# Side-chain preferences at the interface of a nanobody and an ester cyclase

The target is an ester cyclase from Hyphomicrobiales.

Target sequence: MGASPIFPRLATTCSAPRPAPAHREEDTMTPNDARKRLLAFRSRLYVDHDLGAVDDYLHPEFESDSPLIASPGREAYRQFVRMLHEGLPDLCPVEQTILVEHDRMMAMTHWRATHTGPFLGVAGTGKTLTFKTADRYELRDRQLYRHWDVVDRLDASMAIGLLRPV

Starting nanobody, numbered sequentially along its chain: QVQLQESGGGLVQAGGSLRLSCAASGTIRSGGLMGWYRQAPGKERELVASITSRGRTNYADSVKGRFTISRDNAKNTVYLQMNSLKPEDTAVYYCAVQVLEGDTEIGFVHYWGQGTQVTVSS

Predicted starting complex, target first:
């Protein structure tokens, strides 16, 4: 029926008993691990157009407080990013700073895109857009749990004719 | 560090077809979006078509249904099949690649090809 293992399963290496954990959180990410996960999430989502990153990185109870997103949950976030892929398909960060403190992270990003499709209610103009964002994330259970942002839309809105100086 | 070589441009009559190719040479450690841009005289450069490393495509409205972008990741090559060409498609076509650079993976750098002329005569 099943084959017996050729080697004994009794390892001579002693797996040290783990000290009793203080609480049920599985893992504390190092700041470098958290930074790498956030970069991977943002690259997959915004540059690779991989909406599956929402499922892989966002906590099931994720909520965003962003003025650009219709409601707080993961599905509204996914729909917003889908719109970005259509409007700004070559959107990418040209510079990012990631700061991590405990369970909180900030991504400060300079973006570049070509206004190719609908963006902010304006059909594609072909113009190059640059803009800055600051995104704050909170972790829970190694996933992104809470988010809010600040988006500097003034220069982009003026470039596409949505706003004009007085 | 990365060089892009376009080929396949030329003169074609309206209604005709061309296939552009762009091969990337050099080491690409992280691949981002590859795309075709075009610039007609006196106009700004515009994105025509783009494809991500996972194969997601986007097209400008003016070329939807007529142009098809594809990529061969093993050869680091992107293609643009252009069908039903119109005189309005006359432009220099540029290949571009976004590459994530730096030990910290801080941002993407755009690499551009030299451009290939496409001329569509009536």

Nothing here was measured experimentally: the structures and all effects on binding are computed predictions.

## The CDR3 loop

The first step is T104F in the binder's CDR3, where the threonine has no lasting contact with the target. Predicted binding is essentially unchanged, and the starting design remains the parent sequence. The new ring only grazes target R35 and Q96, probably too lightly to matter.

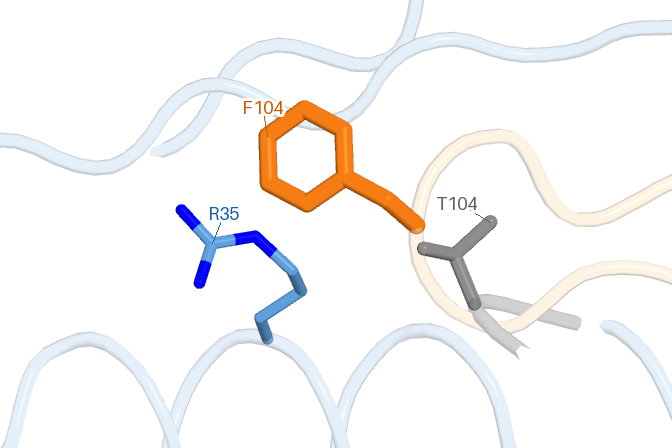
T104F near target R35, with the old side chain in gray, the new one in orange and target residues in blue. Only one of the repeated predictions is pictured each time, with dashes for its possible hydrogen bonds; the description keeps to bonds found in a majority of the models.

The next step combines T104K/E105F/G107L. Binder T104 lacks steady contacts, E105 brushes target L39 and Q96, and G107 lies lightly against target P93, V94 and E95. The combination is predicted to diminish binding greatly and is dropped. The variant cannot be placed reliably on the target, and no single replacement can be blamed.

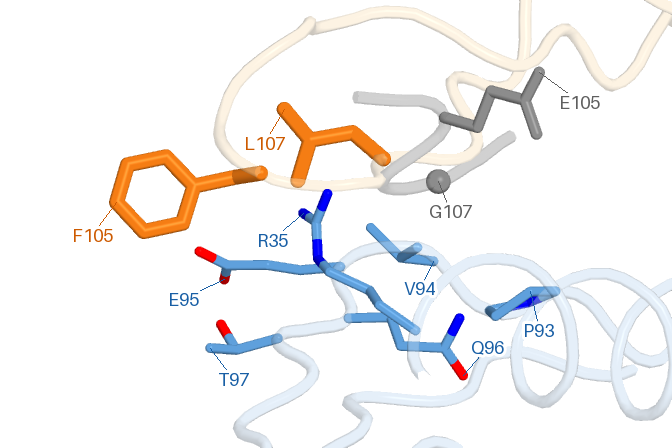
G107L and E105F with target R35 and the stretch from P93 to T97.

G107K alters only the glycine facing that target strand. The calculation strongly disfavors it and finds no dependable binding geometry. Although lysine might seem a natural partner for target E95, a loop running so close to the strand may lack room for a long side chain.

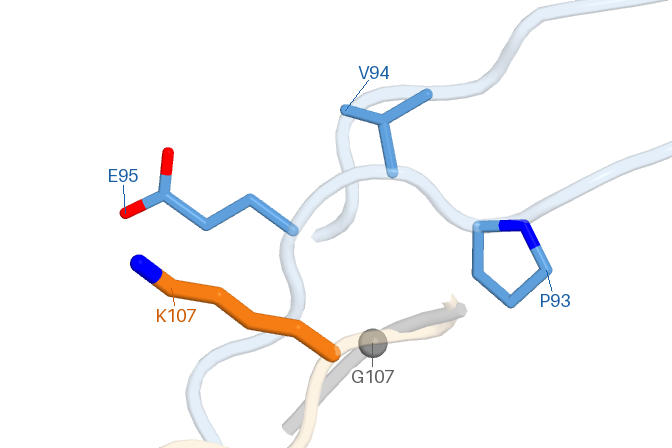
G107K beside target P93, V94 and E95.

## CDR1, CDR2 and their surroundings

With the parent sequence still unaltered, N58D replaces a CDR2 asparagine that rests against target P89. The variant is a far poorer predicted binder, with an uncertain position on the target. Since the two side chains are similar in shape, the added negative charge is a plausible cause, particularly near the acidic target residues E86 and D90.

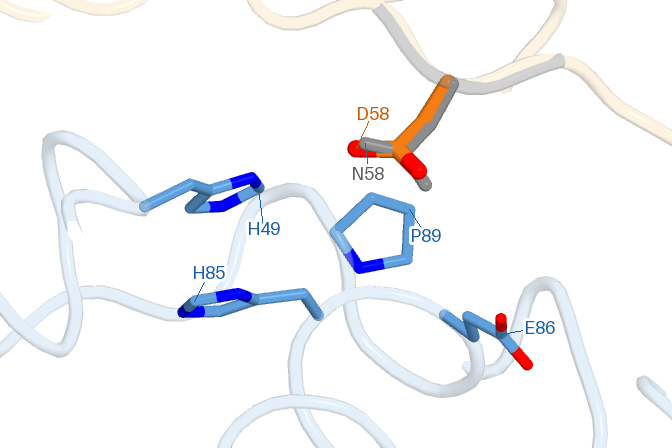
N58D, laid onto the earlier design's pose, with target H49, H85, E86 and P89.

In CDR1, L33I exchanges a leucine lying against target D90 for its isomer. This is predicted to impair binding severely, and leucine stays. No reliable complex emerges to explain the result, though isoleucine branches closer to the backbone and may fit the site less well.

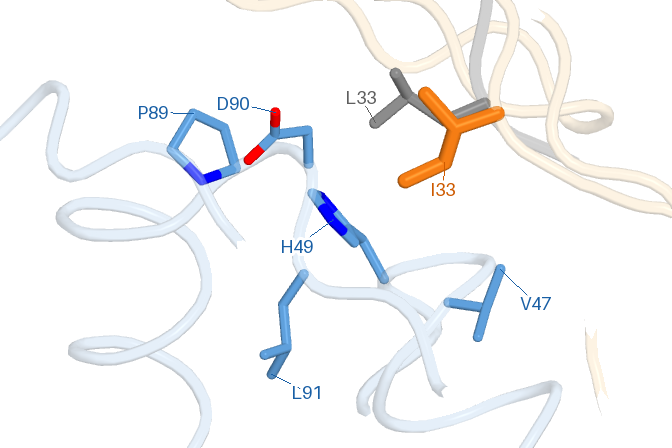
L33I among target V47, H49, P89, D90 and L91.

T52A shortens a CDR2 threonine that hydrogen-bonds to the backbone of target D48 and contacts both D48 and H49. The alanine variant is expected to be a much weaker binder and is set aside. Its placement is unresolved, but loss of the hydroxyl group, the likely partner in that bond, is a reasonable explanation.

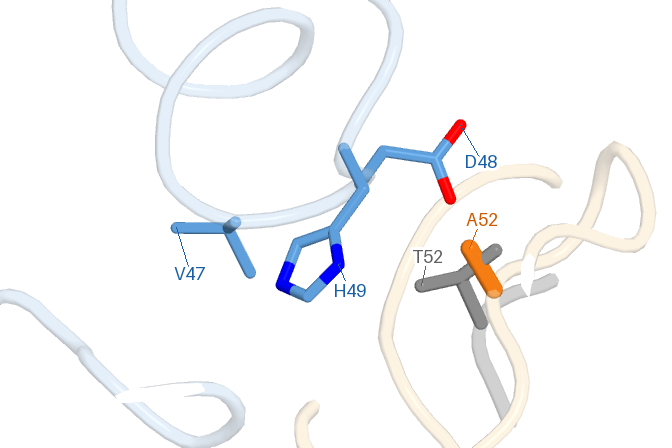
T52A next to target V47, D48 and H49.

G32N/L33Y/S53A spans both loops. In the parent sequence, G32 skims target V47, L33 meets target D90, and S53 makes slight contact with target D48. The calculation disfavors this set by a wide margin. It yields no trustworthy arrangement of the two proteins, so the three contributions cannot be separated.

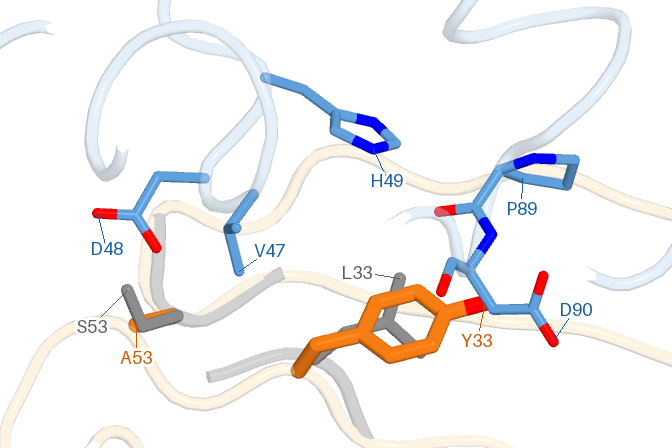
L33Y and S53A, laid onto the earlier design's pose, with target V47, D48, H49, P89 and D90.

G31A/T104V/F108Y pairs two peripheral replacements with a central one. Binder G31 only grazes target D48 and T104 has no steady partner, whereas F108 sits against target V47, C92 and P93 and forms a backbone hydrogen bond with P93. A much poorer predicted binder results, with no settled position, and it is discarded. The added hydroxyl could disturb the largely nonpolar site around F108, but this step does not isolate it.

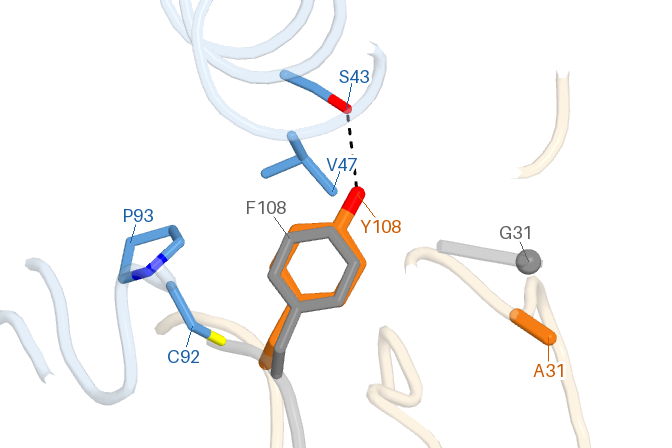
F108Y and G31A, with target S43, V47, C92 and P93.

T52Q returns to the threonine that bonds to the target's D48 backbone. Glutamine is predicted to diminish binding sharply, and the complex is again poorly defined. Together with the alanine result, this suggests that the site needs a polar group at the right distance, which a longer side chain would overshoot.

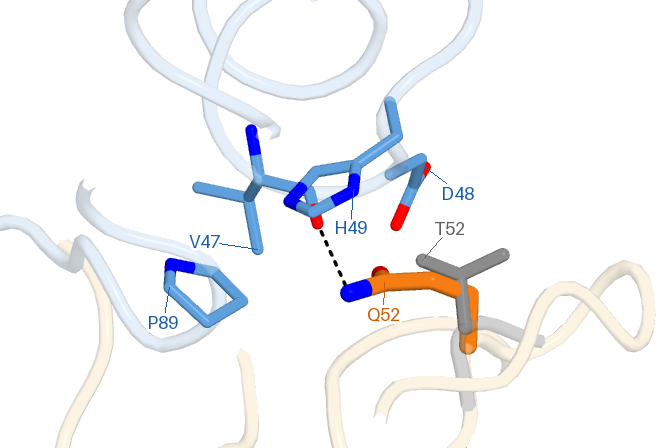
T52Q with target V47, D48, H49 and P89.

## Where the loops meet the target's helix and strand

I106Y replaces a CDR3 isoleucine that contacts target E95 and shares a backbone hydrogen bond with target Q96. The replacement is predicted to boost binding, and the variant becomes the parent sequence. Tyrosine keeps the backbone bond while its side chain meets L39 on a target helix. The larger ring probably reaches nonpolar surface that isoleucine leaves uncovered.

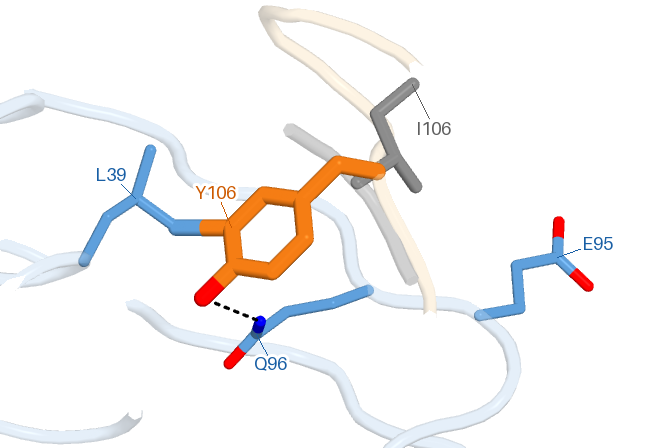
I106Y with target L39, E95 and Q96.

On this background comes L33S/T52V/S53N. Binder L33 contacts target D90, T52 touches target D48 and H49 and bonds to the D48 backbone, and S53 now also hydrogen-bonds to D48. The variant is expected to be a far weaker binder and is not kept. It has no credible docked structure. Valine lacks threonine's hydroxyl, which fits the earlier results at position 52, although either accompanying replacement could contribute.

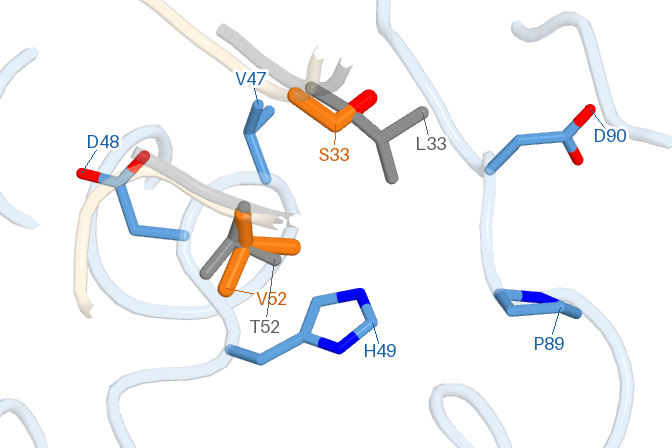
T52V and L33S near target V47, D48, H49, P89 and D90.

G31L/L33F/G107T enlarges three binder residues: G31, now without a steady partner; L33, against target D90; and G107, lightly touching target P93 to E95. The calculation favors the combination, and all three are carried forward. L31 still makes no lasting contact, but F33 covers target P89 as well as D90, and T107 lies firmly along P93, V94 and E95. A compact threonine may fill space that could not hold lysine.

The binder also shifts. Its Y37, E44 and R56 gain contacts with target T116, T125 and D50, respectively, while its L47 leaves target D90 and T114 and its R54 loses close contact with D50. The predicted gain therefore belongs to the set as a whole.

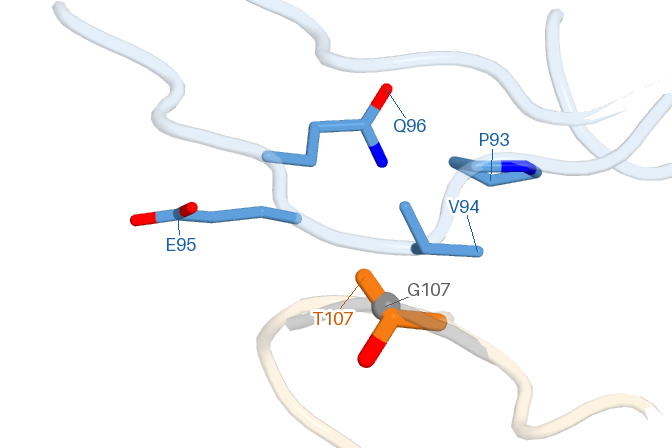
G107T along target P93, V94, E95 and Q96.

## The edges of the interface

R56I removes a CDR2 arginine that contacts target H49 and D50 and forms a salt bridge with D50. The variant is a better predicted binder and takes over as the parent sequence. I56 retains the H49 contact, while binder R54 settles against D50 again. One arginine may suffice for this aspartate, leaving position 56 better served by a compact nonpolar side chain.

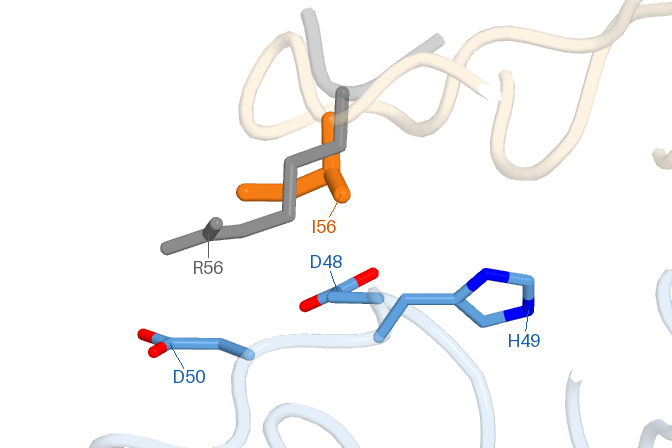
R56I beside target D48, H49 and D50.

I56L/T107I/F108Y alters the binder's isoleucine against target H49, its threonine along target P93 to Q96, and its phenylalanine against target V47, C92 and P93. Together they are predicted to impair binding greatly, so the parent sequence stands. L56 still meets H49, and Y108 keeps the old contacts while adding a hydrogen bond to target S43. I107, however, touches only V94 and E95. Elsewhere, binder Y106 gains contact with target L39, and binder R54 parts from target R44. Poorer fit along the strand may contribute, but the cause is not isolated.

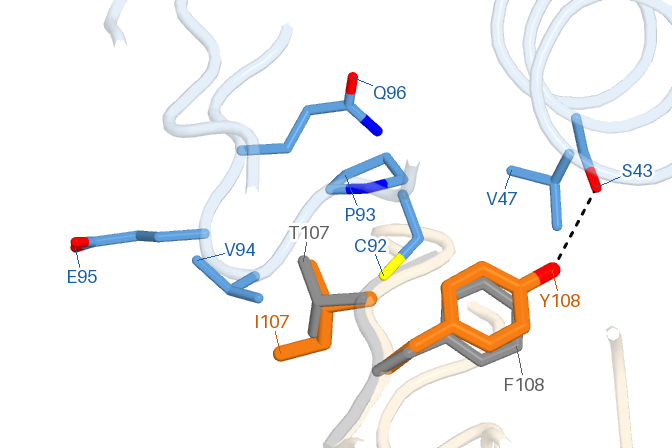
F108Y and T107I with target S43, V47 and the stretch from C92 to Q96.

Y106I restores the original residue where the binder's tyrosine now rests against target S43 and V47. The reversion is strongly disfavored by the calculation, and tyrosine is retained. No reliable complex is found, even though the starting design accommodated isoleucine, so the shifted interface may depend more heavily on the ring.

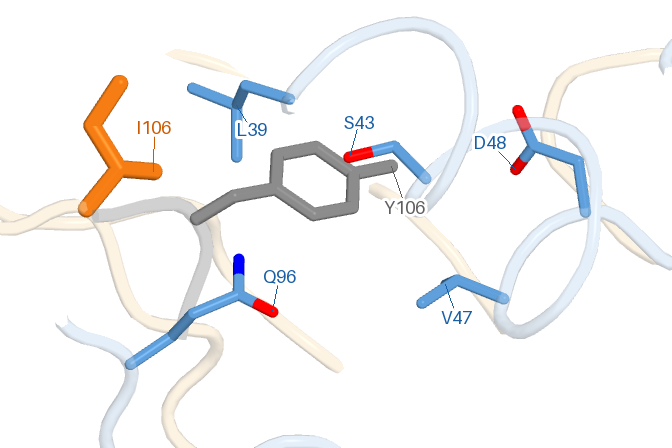
Y106I with target L39, S43, V47, D48 and Q96.

## What the target asks of a binder

The best design carries G31L/L33F/R56I/I106Y/G107T. It is a far better predicted binder than the starting nanobody, and its interface is modelled with confidence.

Its sequence is: QVQLQESGGGLVQAGGSLRLSCAASGTIRSLGFMGWYRQAPGKERELVASITSRGITNYADSVKGRFTISRDNAKNTVYLQMNSLKPEDTAVYYCAVQVLEGDTEYTFVHYWGQGTQVTVSS

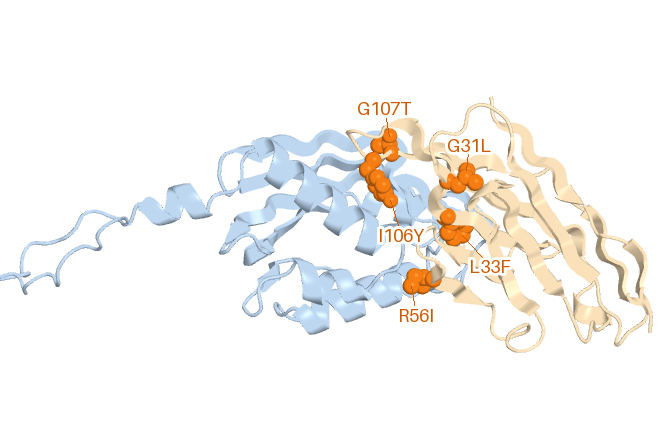
The whole final complex, with the target in pale blue, the binder in pale orange and side chains that differ from the start as orange spheres.

The predictions favor a CDR3 that fits closely between the target's helix and strand. Tyrosine at binder position 106 covers target S43 and V47, a compact threonine at 107 follows P93 to Q96, and phenylalanine at 108 meets V47, C92 and P93. Around target D48 to D50, the favored CDR2 offers short hydroxyl side chains at 52 and 53, arginine at 54 and isoleucine at 56. Target P89 and D90 are covered by binder F33, with hydrogen bonds to D90 from binder Y37 and Q98, two residues never varied.

The calculations argue against replacing binder T52, or introducing aspartate at 58, lysine at 107 or isoleucine at 33 or 106. Tyrosine at 108 appears only in disfavored combinations and merits caution. An extra ring at the peripheral position 104 brings no predicted benefit, and a salt bridge or hydrogen bond does not by itself make a better predicted binder.